Client: The target is the putative pre-16S rRNA nuclease from Levilactobacillus brevis, possibly one domain of it, and the binder is a 63-residue minibinder.
Target: MKLMGLDVGSRTVGVAVSDALGWTAQGVEIIRINEDEEQFGLDRVGELIASHDVQGFVVGLPKNMNNSLGPRAEASKRYGDMLTARFNLPVDFEDERLTTVEAERMLVEQADTSRRKRKQVIDKLAAGLILQNYLDRHGKLTREK
Starting binder: SLEEIFMAFSSEEVAELRRHALNQLELIEELAALGSTPGVEELVREYRERAEFFENILIRKAQ

Predicted starting complex, target first:
Amino acid sequence: MKLMGLDVGSRTVGVAVSDALGWTAQGVEIIRINEDEEQFGLDRVGELIASHDVQGFVVGLPKNMNNSLGPRAEASKRYGDMLTARFNLPVDFEDERLTTVEAERMLVEQADTSRRKRKQVIDKLAAGLILQNYLDRHGKLTREK
Amino acid sequence: SLEEIFMAFSSEEVAELRRHALNQLELIEELAALGSTPGVEELVREYRERAEFFENILIRKAQ
């Protein structure tokens, strides 16, 4: 069953896909969106569902700092509701465990010339890491006696 | 064992797993080339190990 992983931001959605056996994930695309204009990129998500034969979603829940239970997690949950409404496929959530990526994002403010390039790579990688963490946990649960 | 699990899949299926690991490794190596940190170096090692694991499975299947 192929899954699509999503890293939902206010201006981008990072997209990853799994293999058919559910063991590996790879980041494949960054979709540009605009939450304020209600442009959520769902048409492009639909194209990627078809081309990759996707059968379900894993949406990252930002567990940033402590004080933000906050707007980004709610936005991600709303995005999941849109996916269910539009595509009628199952949606699950993965608490983000992106410690390495978070550290890299903090370091970006120090590097002038590579900041934009570094951010672009980080954003594409993040969706893949969210989906990979999900697969590692659920693959372990499906590995039975 | 984990190796026994993956030996049960076809070579074509394992090759796709290796390809996915290599695609992610490419992104991580691109990040490292822009300025490597210990955390990024650890991700490079992890994904190299994933890719090598599947490569070794493919080698065993060819014997």
């Amino acid at each position: 069953m192929k899954l699509m992983g999503l890293d939902v931001g206010s201006r981008t959605v990072g997209v990853a896909v799994s293999d058919a056996l559910g063991w590996t994930a790879q980041g494949v695309e960054i979709i540009r969106i605009n939450e304020d204009e209600e442009q959520f990129g769902l048409d492009r998500v639909g194209e990627l569902i078809a081309s990759h034969d996707v059968q379900g979603f894993v949406v990252g829940l930002p567990k940033n700092m402590n004080n933000s239970l906050g707007p980004r997690a709610e936005a991600s949950k709303r995005y999941g509701d849109m996916l269910t409404a539009r595509f009628n496929l199952p949606v699950d959530f993965e608490d983000e465990r992106l410690t390495t990526v978070e550290a890299e994002r903090m370091l970006v403010e120090q590097a002038d010339t590579s900041r934009r390039k570094r951010k672009q790579v980080i954003d594409k990688l993040a969706a893949g890491l969210i989906l990979q963490n999900y697969l590692d946990r659920h693959g372990k649960l499906t590995r039975e006696k | 064992s984990l190796e026994e699990i993956f030996m049960a899949f076809s070579s074509e299926e394992v090759a796709e797993l290796r390809r996915h690991a290599l695609n992610q490794l490419e992104l991580i190596e691109e990040l490292a080339a822009l300025g490597s940190t210990p955390g990024v170096e650890e991700l490079v090692r992890e994904y190299r190990e994933r890719a090598e694991f599947f490569e070794n499975i493919l080698i065993r299947k060819a014997q």
The structures and effects discussed here all come from a prediction model, and no experiment has confirmed them.

Client: The starting design is the first template. The first mutant is F9I + Q24M. Binder F9, in the loop before helix 2, packs against target L21. Binder Q24, on helix 2, lies against target Q26 and hydrogen-bonds to the backbone of G27. What happens?

Consultant: Predicted affinity rises by a large margin, so both changes enter the template. I9 still covers L21. M24 gives up the hydrogen bond but keeps Q26 and reaches L125, G128 and L129 on a target helix. The likely gain is nonpolar contact from methionine, though this pair alone can't say which change matters more.

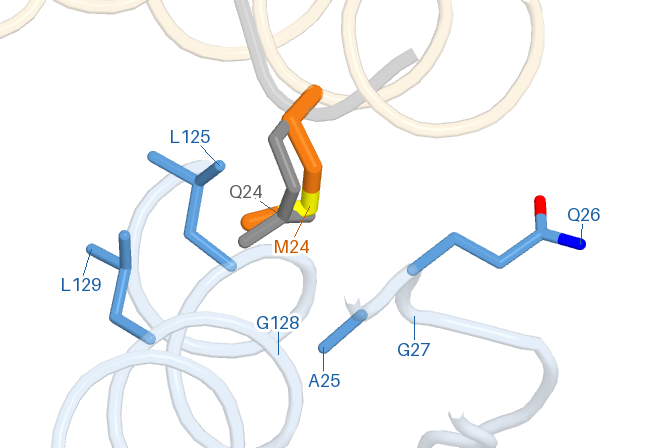
Q24M beside target residues Q26, G27, L125, G128 and L129, with the old side chain in gray, the new one in orange and the target in blue. Only one of the repeated predictions is pictured each time, with dashes for its possible hydrogen bonds; the text goes by what most predictions agree on, which may be fewer bonds.

Client: Next is L17K + R50E. L17, on helix 2, packs against target D19, W23 and T24. R50, on helix 3, packs on target Q132 and forms a salt bridge with D136.

Consultant: This mutant is far behind the template in silico, and the template stays. Neither new side chain is placed with confidence, so there are no new contacts to read. Charge is a plausible reason: E50 would put a negative group where an arginine had paired with the acidic D136. The two changes aren't separated, however.

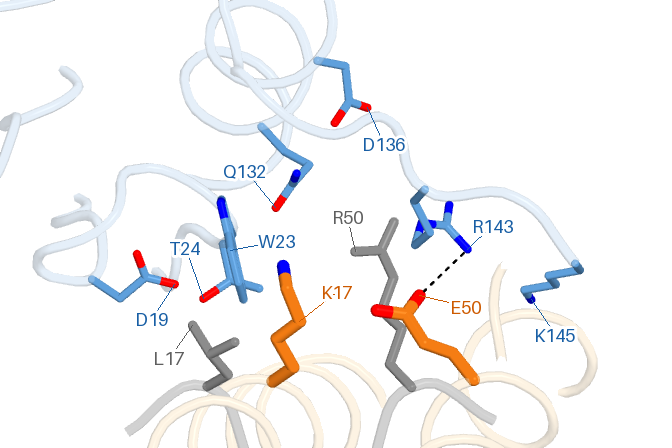
L17K and R50E, with target residues D19, W23, T24, Q132 and D136.

Client: What if position 24 becomes acidic, as M24E? M24 now touches target Q26, L125, G128 and L129.

Consultant: M24E is predicted to diminish binding, so M24 remains. E24 holds Q26 and hydrogen-bonds to the backbone of G27, but it loses L125, G128 and L129. Since this is a single change, the comparison is clean: a polar contact with the strand probably doesn't repay the lost nonpolar contact with the helix.

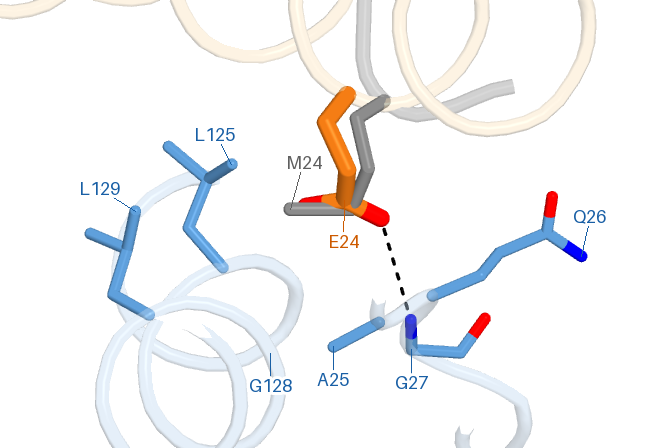
M24E, with target residues Q26, G27, L125, G128 and L129.

Client: Now helix 1, with L2Y + I5L. L2 only grazes target E144, and I5 only grazes W23.

Consultant: Predicted affinity holds level, and the template is kept. Y2 lightly touches W23 and K140, while L5 settles against W23. Both residues had little contact to begin with, which may be why changing them matters so little.

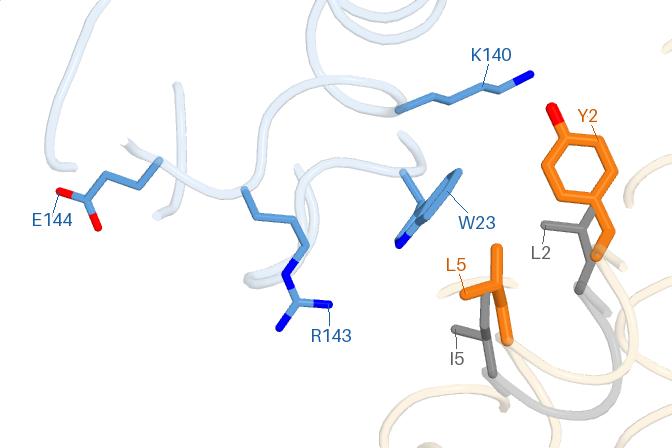
L2Y and I5L, with target residues W23, K140 and E144.

Client: Then L17V + E30D, both on helix 2. L17 packs on target D19, W23 and T24, and E30 packs on V121.

Consultant: The mutant underperforms in silico and is dropped. V17 and D30 touch the same target residues as before, so the contacts don't explain the drop. Each new side chain is one carbon smaller, which may mean looser packing, but the pair leaves open which change is responsible.

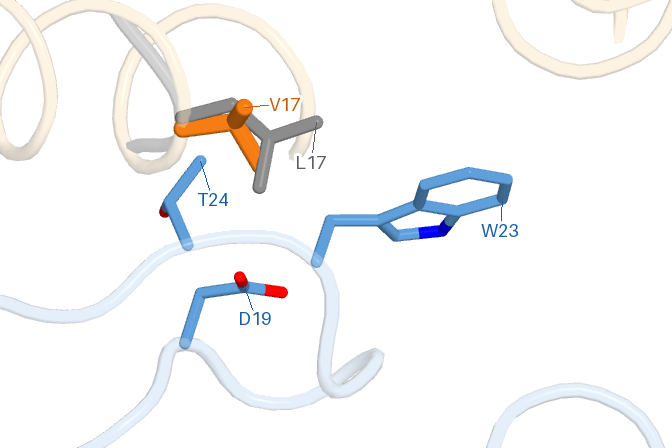
L17V, with target residues D19, W23 and T24.

Client: F54R is a single change on helix 3. F54 packs against target T24.

Consultant: Predicted affinity falls steeply, and F54 stays. The model finds no reliable position for R54. The loss belongs to this position alone, and the likely reason is that a charged chain replaces a large aromatic one.

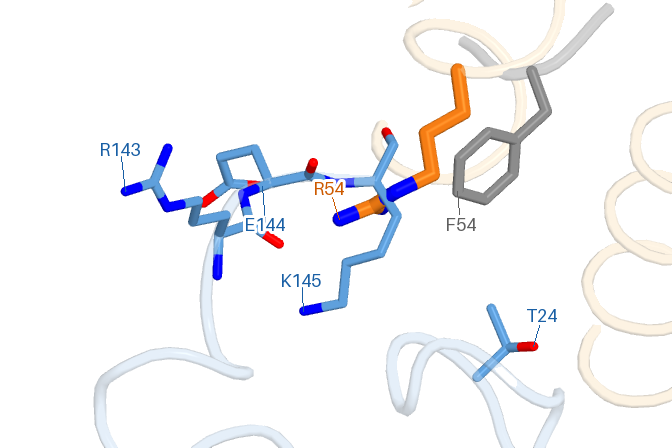
F54R laid onto the earlier design's pose, with target residues T24, R143, E144 and K145.

Client: What about E13D + N23Q on helix 2? E13 packs on target L21, and N23 hydrogen-bonds to Q26.

Consultant: This one outperforms the template in silico, and both changes are carried forward. D13 still rests on L21, but Q23 merely grazes Q26 and G27. Elsewhere, L34 gains packing on R118. The listed contacts don't really account for the improvement, and the credit can't be divided.

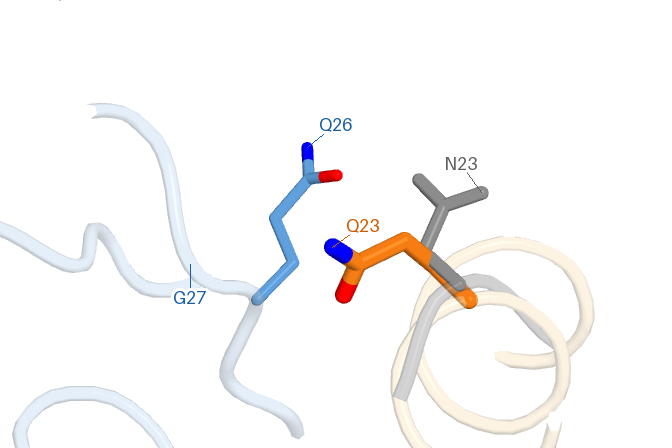
N23Q, with target residues Q26 and G27.

Client: Helix 3 again, with V40K + Y47S. V40 packs on target E104, and Y47 packs on L129.

Consultant: It is predicted to diminish binding severely, so the template doesn't change. K40 does form a salt bridge with E104, but S47 has no lasting contact with the target. M24 also loses L125, and L31 shifts from R118 and V121 to E104. Serine is far too small to replace tyrosine's bulk on L129, which may outweigh the new charge pair, although the changes came together.

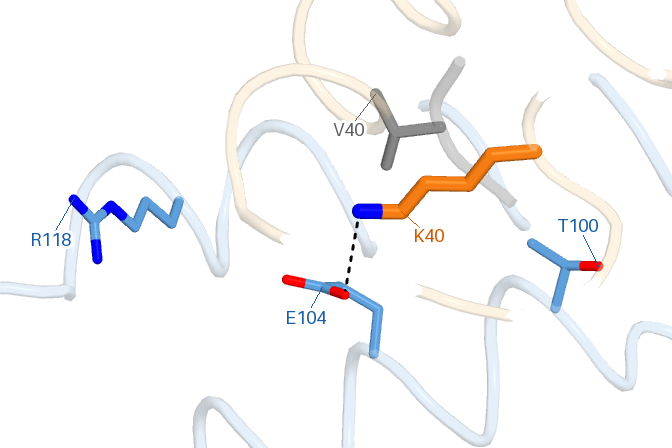
V40K, with target residues T100, E104 and R118.

Client: Consider Q23K + L27I. Q23 grazes target Q26 and G27, and L27 packs on K124 and L125.

Consultant: Predicted affinity falls, and neither change is kept. K23 now grazes only Q26, I27 covers the same two residues as leucine did, and E30 gains a salt bridge with K124. Those contacts offer no clear reason for the loss.

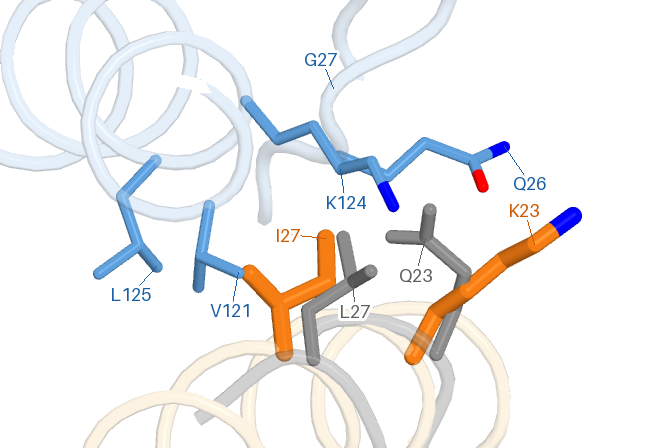
L27I and Q23K, with target residues Q26, G27, V121, K124 and L125.

Client: Position 17 once more, this time L17M alone. L17 packs on target D19, W23 and T24.

Consultant: L17M is predicted to boost binding, and M17 joins the template. It keeps all three contacts and adds L21. Around it, L27 reaches V121, and the backbones of L34 and T37 hydrogen-bond to R118 and E104. In exchange, L31 leaves R118 and L34 leaves K117. Methionine is longer and more flexible than leucine yet still nonpolar, which probably suits this patch around W23.

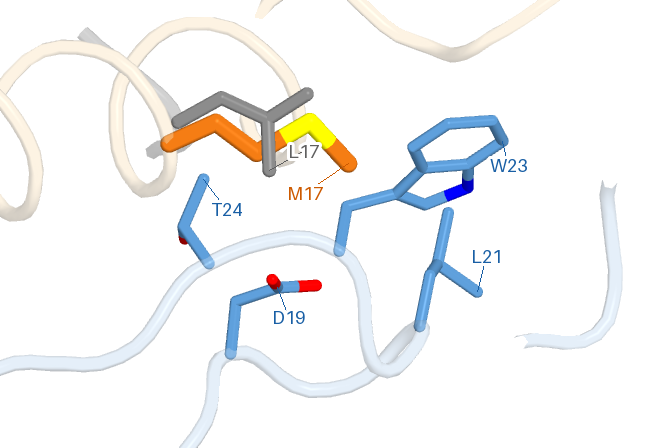
L17M, with target residues D19, L21, W23 and T24.

Client: Now I5A + L31V. I5 packs on target W23, and L31, on helix 2, packs on V121 and I122.

Consultant: There is no real change in predicted affinity, so the template stands. A5 has no steady contact, while V31 touches E104, I122 and L125. The backbone hydrogen bonds from L34 and T37 disappear. Gains and losses may simply cancel, and the pair can't show how much either position matters.

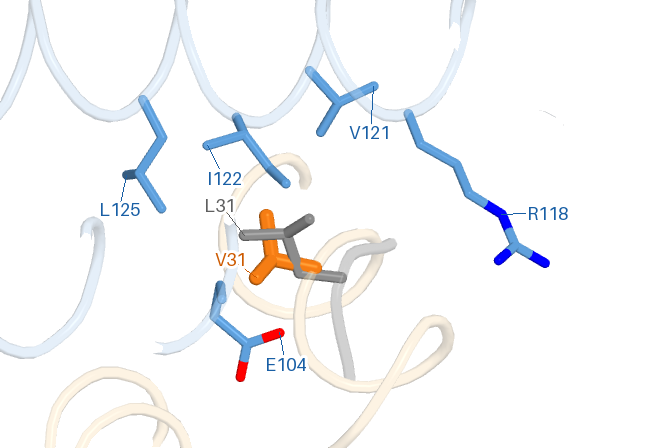
L31V, with target residues E104, R118, V121, I122 and L125.

Client: E46W + F54T changes two helix 3 positions. E46 has no steady contact with the target, and F54 packs on T24.

Consultant: The mutant falls far short of the template in silico and is rejected. W46 packs on Q132, and T54 touches W23 instead of T24. M17 loses T24, and V40 loses E104. Threonine lacks phenylalanine's bulk, which would fit the F54R result, but W46 could also be contributing.

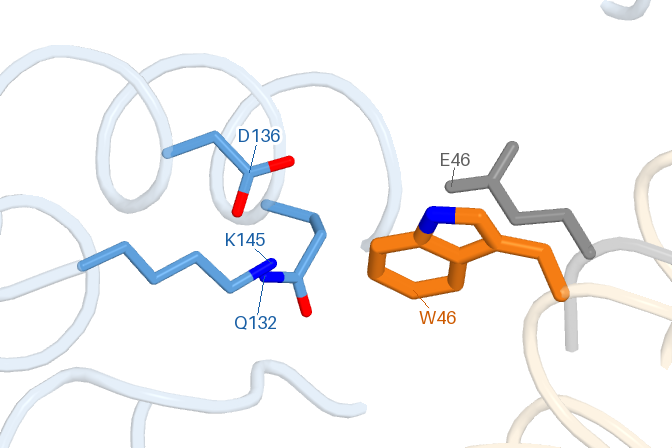
E46W, with target residues Q132, D136 and K145.

Client: And M17I + L34G? M17 packs on target D19, L21, W23 and T24. L34, near the end of helix 2, packs on R118 and hydrogen-bonds to it through its backbone.

Consultant: Predicted affinity drops, and the template keeps both residues. I17 loses L21, though its backbone gains a hydrogen bond to T24. G34 only grazes R118. Glycine has no side chain to pack with, a likely part of the cost, but the share due to I17 is unknown.

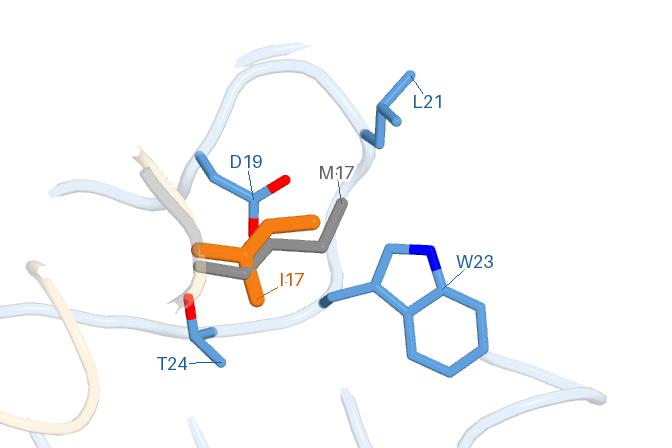
M17I, with target residues D19, L21, W23 and T24.

Client: Would a positive charge at 17 pair with D19? The mutant is M17R + G39K. M17 touches target D19, L21, W23 and T24, while G39, at the start of helix 3, grazes T100.

Consultant: The salt bridge with D19 does form, yet the mutant is predicted to diminish binding greatly, and it isn't adopted. R17 keeps L21 and T24 but loses W23. K39 packs on T100 and hydrogen-bonds to the backbone of L98. Nearby, D13 loses L21 and E16 loses D19. One charge pair probably can't make up for the lost nonpolar contact, although K39 may share the blame.

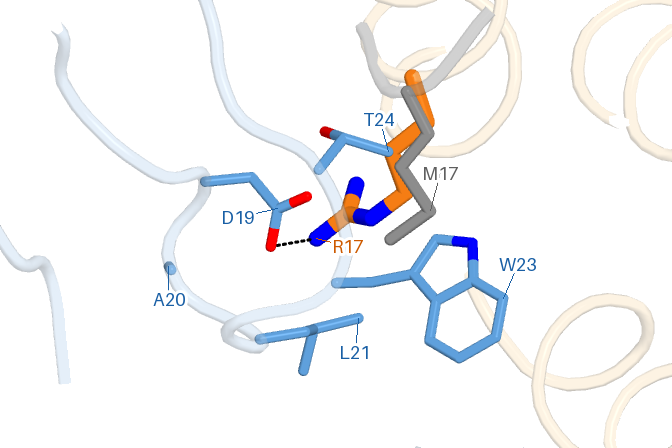
M17R, with target residues D19, A20, L21, W23 and T24.

Client: Next, L31F + L43I. L31 packs on target V121 and I122, and L43, on helix 3, packs on T100 and L129.

Consultant: This underperforms in silico, so both leucines stay. F31 reaches V101, E104, I122 and L125, but I43 keeps only T100. L27 loses V121, and V40 loses E104. The larger ring may disturb its neighbours, though the loss of L129 at position 43 is an equally fair suspect.

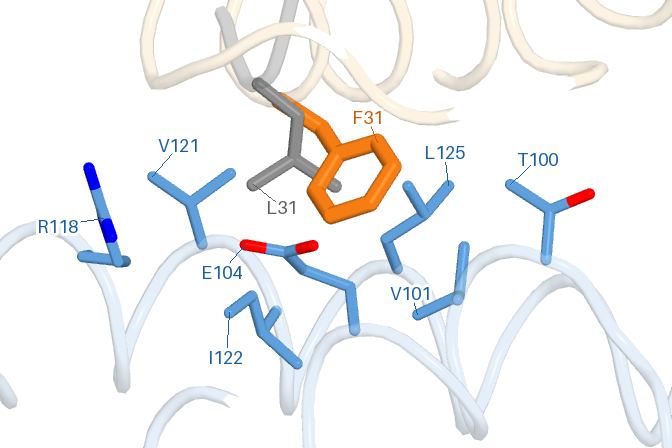
L31F, with target residues V101, E104, V121, I122 and L125.

Client: H20N + E30T is another helix 2 pair. H20 packs on target S18, D19, T24, A25 and Q26, with hydrogen bonds to T24 and Q26. E30 has a salt bridge with K117 and packs on V121.

Consultant: Predicted affinity rises, and both changes are carried forward. N20 keeps T24, A25 and Q26 and the hydrogen bond to T24. T30 only grazes K117 and V121. Meanwhile, E16 gains a hydrogen bond to the backbone of A20, and Q23 packs on Q26. The two new residues make fewer contacts than the old ones, so the reason for the gain remains unclear.

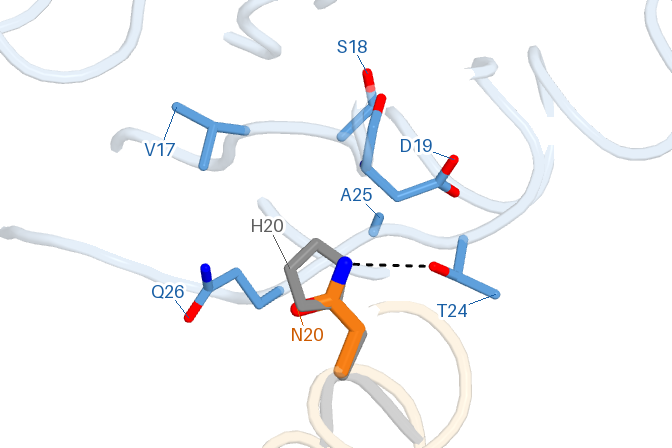
H20N, with target residues S18, D19, T24, A25 and Q26.

Client: E16D stands alone. E16, on helix 2, has a salt bridge with target K2, packs on D19 and hydrogen-bonds to the backbone of A20.

Consultant: The prediction barely moves, and E16 is retained. D16 makes no steady contact, probably because it is shorter. All those polar contacts vanish at little predicted cost.

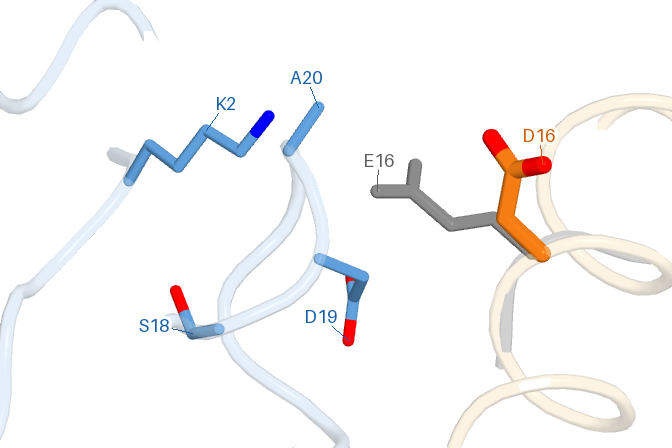
E16D, with target residues K2, D19 and A20.

Client: Then F6M + E16R. F6, on helix 1, packs on target W23, and E16 has the contacts just described.

Consultant: It is predicted to diminish binding, so the template is unchanged. M6 still packs on W23, and R16 has no steady contact. Losing E16's contacts made little difference in E16D, so something else is probably involved: the missing aromatic ring at 6, or a positive charge near K2. The pair doesn't settle it.

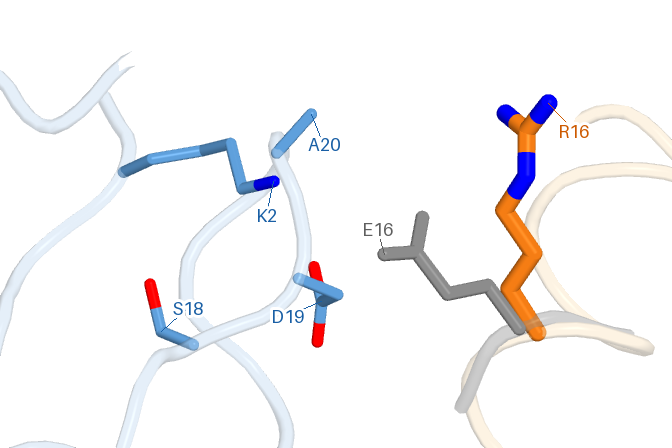
E16R, with target residues K2, D19 and A20.

Client: Which design finishes best?

Consultant: The template that took in H20N + E30T. Relative to the start it carries F9I, E13D, L17M, H20N, N23Q, Q24M and E30T, and its predicted affinity is far higher.
Final binder: SLEEIFMAISSEDVAEMRRNALQMLELIETLAALGSTPGVEELVREYRERAEFFENILIRKAQ

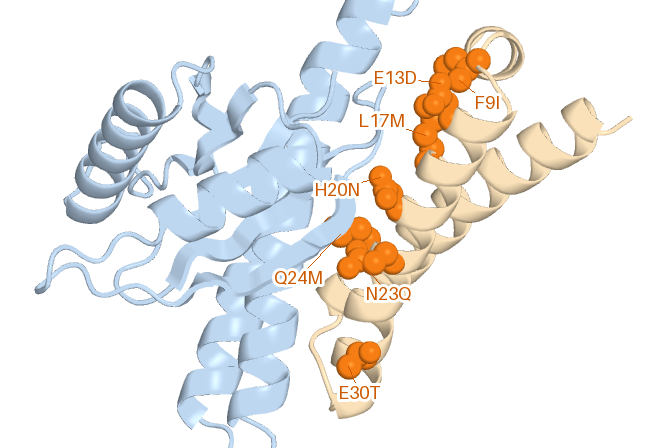
The whole final complex, with the target in pale blue, the binder in pale orange and the side chains that differ from the start as orange spheres.

Client: So what does this target want from a binder?

Consultant: The predictions favor a mostly nonpolar face with polar contacts around it. Position 17 needs a long, flexible, uncharged side chain against L21 and W23: methionine beats leucine on its own, while the mutants carrying valine, isoleucine, lysine or arginine there all fall, each alongside a second change. Position 24 favors methionine, which reaches L125, G128 and L129; glutamate is worse on its own.

On helix 3, keep phenylalanine at 54. Arginine alone is very costly there, and threonine fails in a pair. L43 and Y47 probably help by covering L129, and R50 by pairing with D136, but those positions were tested only in pairs. L34 likewise seems worth keeping beside R118.

Other positions look more forgiving. Helix 1 tolerates changes at 2 and 5, and aspartate at 16 costs little. Asparagine at 20 and threonine at 30 are favored only as a pair, as are aspartate at 13 and glutamine at 23.

Above all, avoid trading nonpolar contact for a single charge pair or hydrogen bond. M24E shows that cost directly, and M17R and V40K, each with a partner change, point the same way.